Designing a minibinder against a Kordiimonas metal-dependent phosphohydrolase

The binder covers a mostly helical patch on a metal-dependent phosphohydrolase from Kordiimonas, where a tryptophan, a leucine and a phenylalanine lie among glycines, arginines and an aspartate. Every structure and binding outcome here comes from computation rather than measurement.

Target sequence: MVNTVNTSPEGTETTEEARRNRWCEAFGSFENNIMVYNDLCTRMSSEGRYYHTMDHIDELLALAEAANITDKWFHAAIWFHDAVYHPGAKNNEEFSARLAGKAMPVLGMEGDEQAKTMAAIRATRTHKTHDKDIQLFLDADMAILGAGRERYKRYAADIRQEFSHIGDWRYGLGRRRFLKSCLKRKAIFLTPWFNRKFEAMARANIQAELKGF

Starting binder: MLEKLSKEQFLKLIKHLDMPEEDKEMMRFYIKKNPEKFKKNFLQDVKQGFISLKIVKEAYKEFLKDN

Here is the predicted structure of the unmutated complex.
């Protein structure tokens, strides 16, 4: 697949360069781990992905940078959490966690960091956890709800397209239920940085979409 | 047999479905927007078990009494 990436003037990174640099900052040079990187890029580019693509990874990496989150387990969770993705399947998160667990020795991540990454990925199934560090990752994964109005609309359309095998009524029931459950929560984002940045816009976006039902 | 119902007949069937009124209002919205697409998807949802066949059969019995 050919990327149409611009080289920005005076050392500004292209999207691909930024992605590679963030990988190397987290996991070291490509000498021993490039096959893991290439496999993830292939998976995230697979047919049927409209929201759950490399763009999603890039957005989470940018959020980690903006929030000054440098933990290896957090970055590994970003890269792996949607690596296995079949819309509507029940085991996406479990298989993504297992894929991560198998790959992480190559990234120099064994023991506690490996276990935490796998737990964070598994937690994306319900978006609930008792672990405050993992809650930070879950908030990042939900930050799209608090995006600017146009980005939110594209996200909603992309998710609809990923579920194109389901009719409008069935999809609408599930989507409406999800959005209403978010509004019923005292806070959509439980960690301070994400709450301050995304809570108000997320509620506005969700309320606007619900009015279209 | 359901695939042969007109838009108006299908609206009468929806009335008798044993499910929340809010969910039936969404059905009414989509059948009005594109009746043939809605009917195709409804039948698929029944076939796949998302809509209970029992609920549909009971609603169809009530629909027949009204016609």
């Amino acid at each position: 697949m050919v990327n149409t990436v611009n080289t920005s003037p005076e050392g500004t990174e292209t999207t691909e360069e930024a992605r590679r640099n963030r990988w190397c900052e987290a996991f070291g040079s490509f000498e021993n781990n490039i096959m893991v990187y290439n496999d993830l890029c292939t998976r995230m580019s697979s047919e049927g992905r409209y929201y759950h693509t490399m763009d999603h990874i890039d957005e989470l990496l940018a959020l980690a940078e903006a929030a000054n989150i440098t933990d290896k387990w957090f970055h590994a969770a970003i890269w792996f959490h949607d690596a296995v993705y079949h819309p509507g399947a029940k085991n996406n998160e479990e298989f993504s966690a297992r894929l991560a667990g198998k790959a992480m020795p190559v990234l120099g991540m064994e023991g506690d960091e490996q276990a935490k990454t796998m737990a964070a990925i598994r937690a994306t199934r319900t978006h609930k956890t008792h672990d405050k560090d993992i809650q930070l990752f879950l908030d990042a994964d939900m930050a799209i709800l608090g995006a600017g109005r146009e980005r939110y609309k594209r996200y909603a359309a992309d998710i609809r397209q990923e579920f194109s095998h389901i009719g409008d009524w069935r999809y609408g029931l599930g989507r409406r239920r999800f959005l209403k459950s978010c509004l019923k929560r005292k806070a959509i984002f439980l960690t301070p940085w994400f709450n301050r940045k995304f809570e108000a816009m997320a509620r506005a976006n969700i309320q606007a979409e619900l009015k279209g039902f | 047999m359901l695939e042969k119902l007109s838009k108006e007949q299908f609206l009468k069937l929806i009335k008798h479905l044993d499910m929340p009124e809010e969910d039936k209002e969404m059905m009414r919205f989509y059948i009005k927007k594109n009746p043939e697409k809605f009917k195709k998807n409804f039948l698929q949802d029944v076939k796949q078990g998302f809509i209970s066949l029992k609920i549909v059969k009971e609603a169809y019995k009530e629909f027949l009494k009204d016609n």

The binder has 67 residues, so all higher residue numbers belong to the target. Each step edits the template, meaning the best design so far.

1. Q: If I51W is the only difference from the template, does predicted binding remain the same? A: No, it decreases sharply. Ile51, in a binder loop, rests against target Trp169, whereas the variant has no reliable placement on the target. The much larger indole ring may not fit this space. The starting design remains the template.

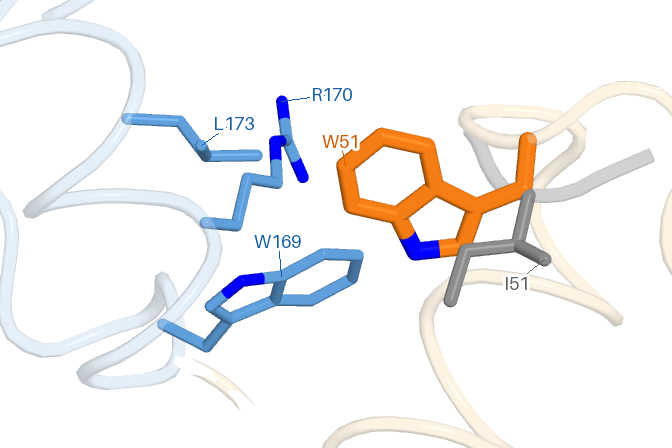
I51W is shown with the old side chain in gray, the new one in orange, and target Trp169, Arg170 and Leu173 in blue. Throughout, dashed lines are the polar contacts of just the one model drawn; the text follows the consensus of the predictions, so the two can differ.

2. Q: Does D23F/M26E/M27Y/D45E cost anything in predicted binding? A: Yes, a great deal. In the template's helix 2, Met26 and Met27 touch target Trp169 and Asp23 pairs with Arg176, while Asp45 in helix 3 pairs with Arg170. The variant finds no convincing pose. Putting a charge in Met26's largely nonpolar surroundings is a plausible cause, though no edit is isolated. None is kept.

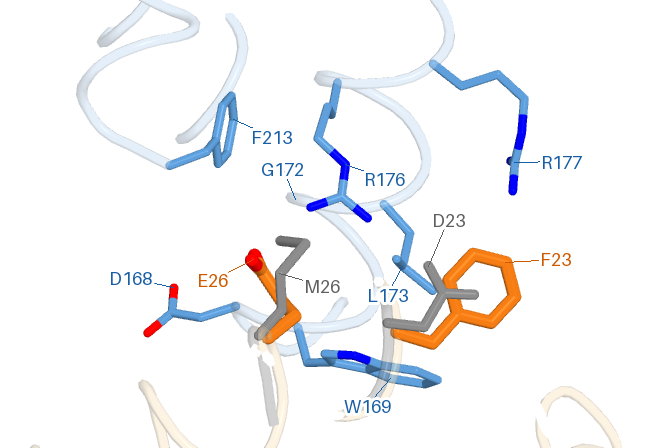
D23F and M26E are laid onto the template's pose near target Trp169, Leu173 and Arg176.

3. Q: Compared with the template, does D23T/Y30R/F38V/I51K improve predicted binding? A: No, it declines, and the pose changes. Thr23 touches target Gly172 but lacks Asp23's salt bridge to Arg176. Positions 30, 38 and 51 all lose contact with Trp169. Arg30 pairs with Asp168 but sits near Arg160, and Lys51 lies near Arg176, so repulsion may add to the lost packing. The template stands.

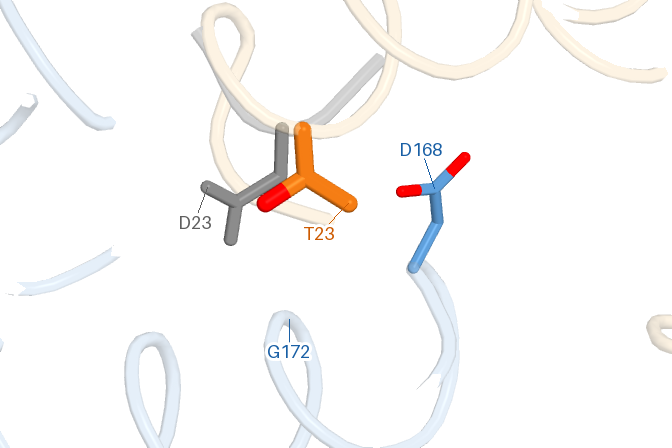
D23T is shown near target Asp168 and Gly172, with the old binder laid onto the new pose.

4. Q: Is the F50H variant predicted to bind worse than the template? A: No, it is better. In the binder loop, Phe50 touches target Trp169, Arg170 and Leu173, while His50 touches only Arg170. Elsewhere, binder Glu22 trades packing against Arg176 and a salt bridge to Lys180 for contact with Leu173 and a salt bridge to Arg177, and Asp23 loses its backbone hydrogen bond to Trp169. The smaller, more polar ring may let the binder settle more favorably. F50H enters the template.

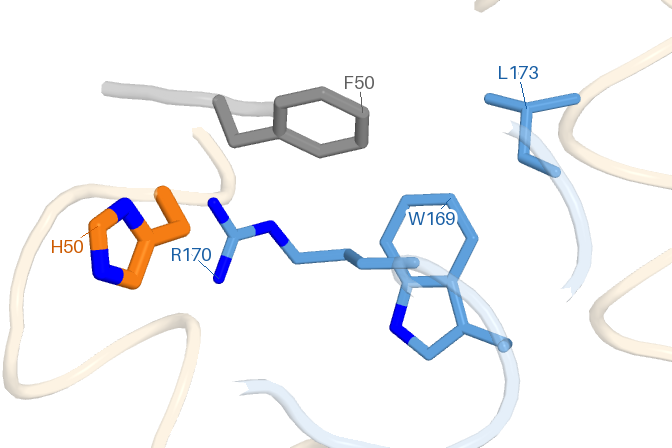
F50H is shown beside target Trp169, Arg170 and Leu173.

5. Q: With M19E/M26R/F38Y/D45N, does predicted binding stay the same? A: No, it falls steeply, and no dependable pose emerges. In the template, Met19 grazes target Trp169, Met26 and Phe38 pack against it, and Asp45 hydrogen-bonds to it while pairing with Arg170. Arg26 would bring positive charge near target Arg176, and neutral Asn45 cannot form a salt bridge. Either could contribute, and all the edits are dropped.

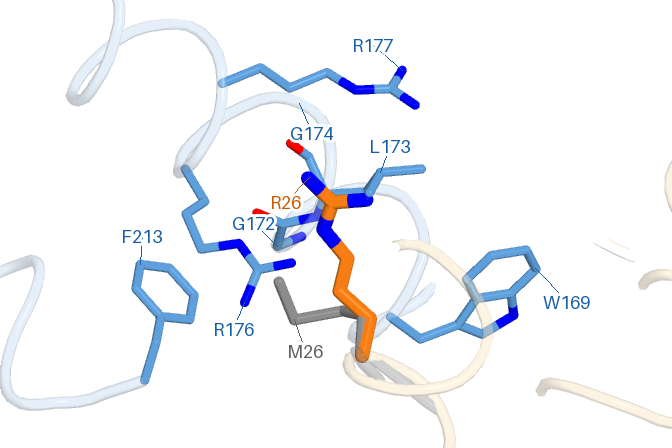
M26R is laid onto the template's pose near target Trp169, Leu173, Arg176 and Phe213.

6. Q: Does D23M/M27L/Y30V/K37N carry a cost in modelled binding? A: Yes, a large one. The template's Asp23 and Lys37 form salt bridges with target Arg177 and Asp168 respectively, while Met27 and Tyr30 lie against Trp169. The variant cannot be placed with confidence, perhaps because it removes both charges while reshaping the packing around the tryptophan. The template is unchanged.

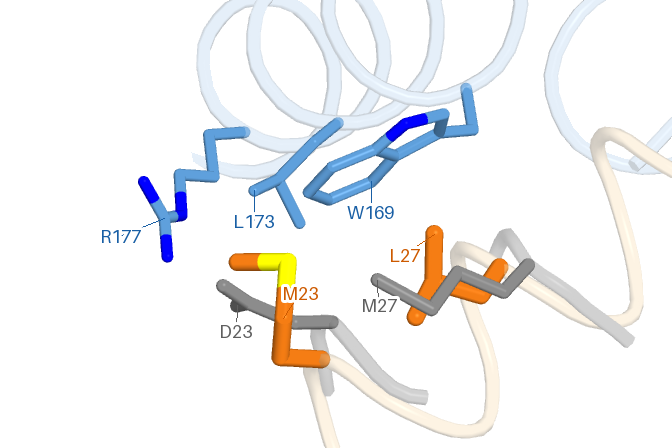
D23M and M27L are laid onto the template's pose near target Trp169, Leu173 and Arg177.

7. Q: Does D23H/N41Q/L43F/K57E improve on the template's predicted binding? A: Yes, it does. His23 gives up the salt bridge to target Arg177 but touches Leu173 as well as Trp169. In helix 3, Asn41 only brushes Gly167 and Asp168, whereas the longer Gln41 packs against both and hydrogen-bonds to Asp168's backbone and side chain. Positions 43 and 57 make no lasting target contact before or after. Glutamine's reach is an appealing explanation, but the credit belongs to the whole set, which is carried forward.

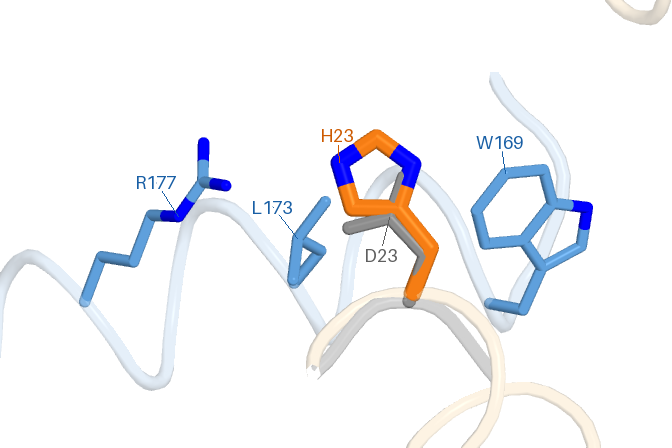
D23H is shown beside target Trp169, Leu173 and Arg177.

8. Q: Is the V56A variant expected to bind worse than the template? A: Yes, it is worse. Neither side chain at this helix 4 position steadily touches the target, yet binder Asp45 loses its salt bridge to Arg170, while His50 gains a hydrogen bond to that arginine. The smaller alanine may alter the binder's own packing and so shift the interface. Val56 stays.

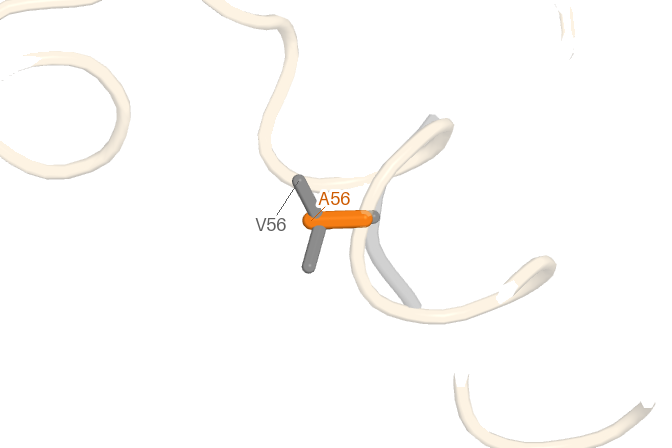
V56A is shown with no target residue close enough to draw.

9. Q: If K32R is the only change, does predicted binding remain the same? A: Yes, about the same. This helix 2 position keeps its positive charge and has no stable target contact in either form, which probably explains the tolerance. The template retains Lys32.

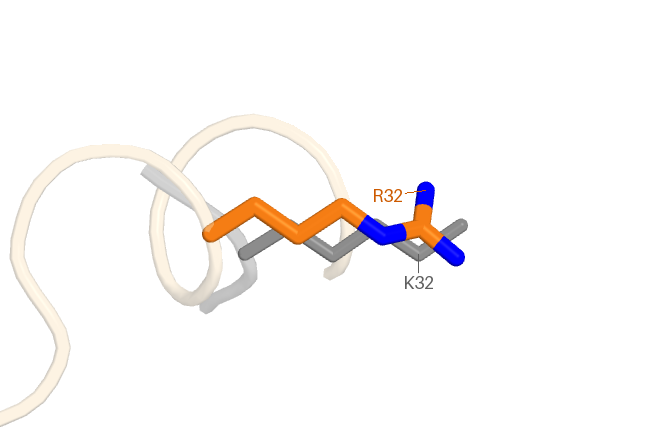
K32R is shown with no target residue in drawing range.

10. Q: Does Q41Y cost any predicted binding? A: Yes, much is lost. Binder Gln41 fits against target Gly167 and hydrogen-bonds to Asp168, but the tyrosine variant has no trustworthy pose. A bulky, rigid ring probably cannot reproduce the flexible amide's fit so near the target backbone. Gln41 stays.

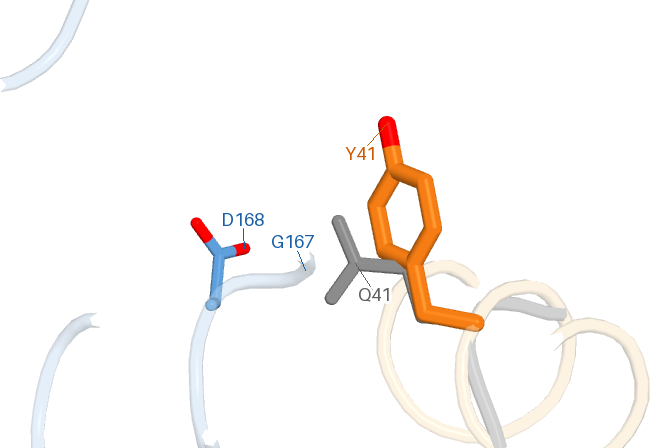
Q41Y is laid onto the template's pose beside target Gly167 and Asp168.

11. Q: Against the template, does E22K/M26F/F29K/Q41E improve computed binding? A: No, it declines greatly. Lys22 loses Glu22's salt bridge to target Arg177 and sits near the like-charged Arg176, which no longer pairs with binder Glu25. Phe26 misses Met26's contacts with Trp169 and Phe213, and Lys29 loses Phe29's with Gly212 and Phe213. Glu41 still bonds to Asp168's backbone but puts one acid beside another. Repulsion and poorer packing probably combine, and the set is discarded.

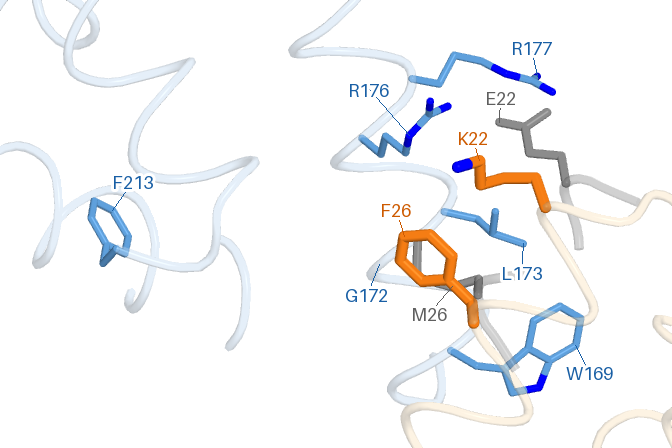
M26F and E22K are shown near target Trp169, Arg176, Arg177 and Phe213.

12. Q: Is the L64K variant worse than the template in predicted binding? A: No, it is roughly equivalent. Neither leucine nor lysine at this helix 4 position engages the target consistently, so the added charge seems to matter little. Leu64 is retained.

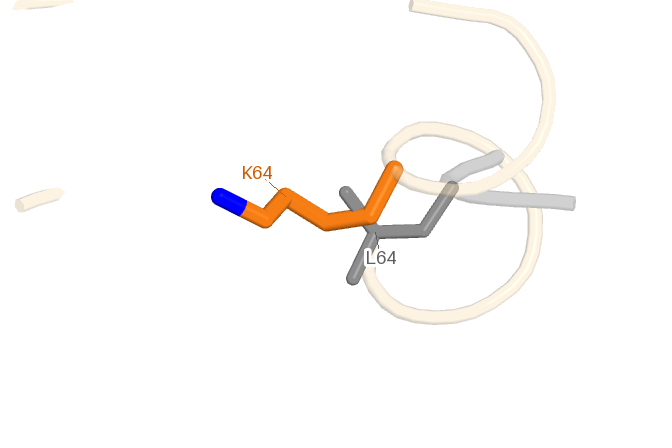
L64K is shown with no target residue near enough to include.

13. Q: Does E22K/E25K/M26A/D45E leave predicted binding the same? A: No, it drops sharply, leaving no reliable pose. The template's Glu22, Glu25 and Asp45 pair with target Arg177, Arg176 and Arg170 respectively. The lysines would face positive charges, alanine removes most of Met26's packing surface, and Glu45 lengthens an acid that already reaches its partner. Their effects cannot be separated, and none is adopted.

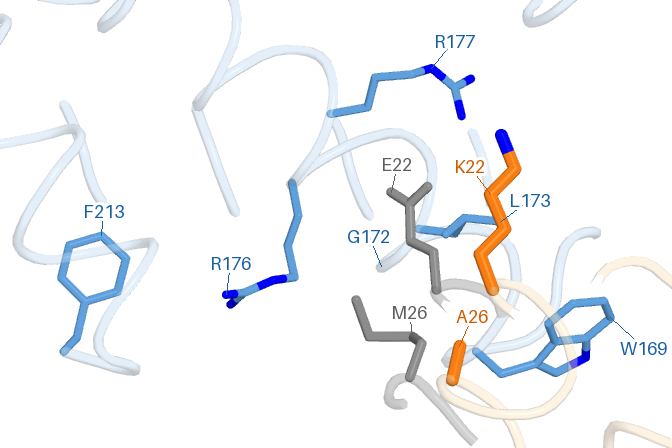
M26A and E22K are shown near target Trp169, Leu173, Arg176 and Arg177.

14. Q: Does I31L cost anything in modelled binding? A: No, it holds about level. One nonpolar side chain replaces another of the same size in helix 2, and neither has a steady target contact. The template keeps Ile31.

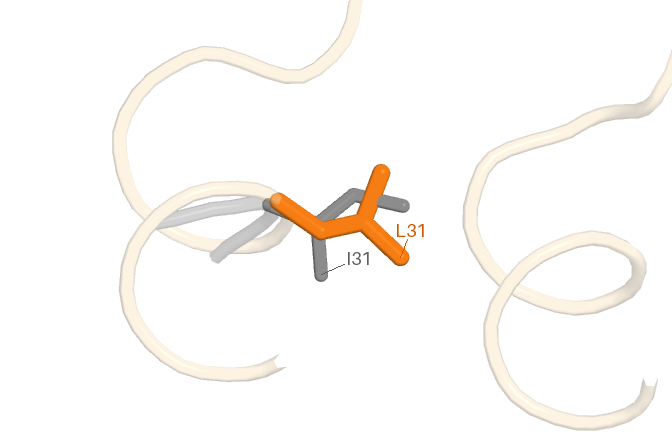
I31L is shown with no target residue close enough to appear.

15. Q: Compared with the template, does I51V improve predicted binding? A: Yes, it improves. Both residues in this binder loop rest against target Trp169, so the contacts alone do not explain the gain. Valine, one carbon smaller, may fit more comfortably, which would agree with the result for tryptophan. I51V joins the template.

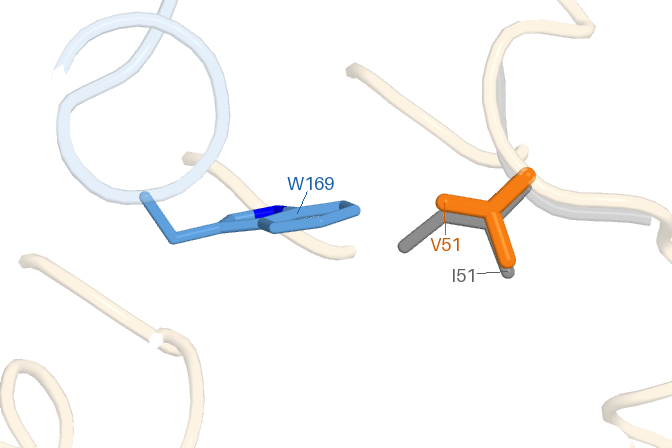
I51V is shown beside target Trp169.

16. Q: Is the S6T variant predicted to bind worse than the template? A: No, it is about equal. The edit adds a methyl group in a loop near the binder's N-terminus, with no persistent target contact before or after. Ser6 stays.

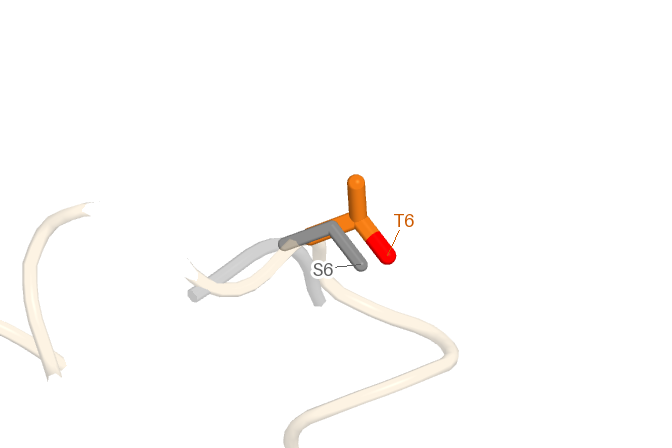
S6T is shown with no target residue within drawing distance.

The best design overall comes from step 15 and carries D23H/N41Q/L43F/F50H/I51V/K57E. Its predicted binding is far better than the starting design's, and its interface is modelled with confidence.

Final binder: MLEKLSKEQFLKLIKHLDMPEEHKEMMRFYIKKNPEKFKKQFFQDVKQGHVSLKIVEEAYKEFLKDN

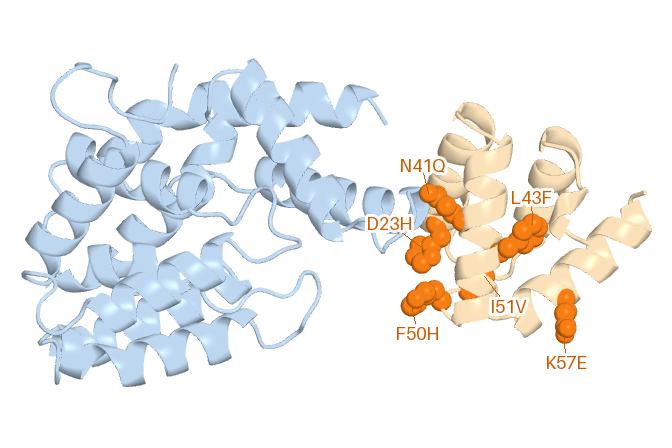
The whole final complex shows the target in pale blue, the binder in pale orange, and side chains that differ from the start as orange spheres.

The predictions favor a binder that surrounds target Trp169 with nonpolar and aromatic side chains, here His23, Met26, Met27, Tyr30, Phe38 and the small Val51. Flexible Met26 also reaches Gly172, Leu173, Arg176 and, alongside Phe29, Phe213. Every variant replacing Met26 fares far worse, though always with other edits present.

Around this core, the predictions favor complementary polar groups: acids at binder positions 22 and 45 for target Arg177 and Arg170, histidine over phenylalanine at 50 beside Arg170, and Lys37 and a hydrogen-bonding Gln41 for Asp168. They argue against bulky rings at 41 and 51 and against trimming Val56 to alanine, even though it lies off the interface. Less directly, the combined edits warn against putting charges into the nonpolar core or facing the target's arginines and aspartate with like charges.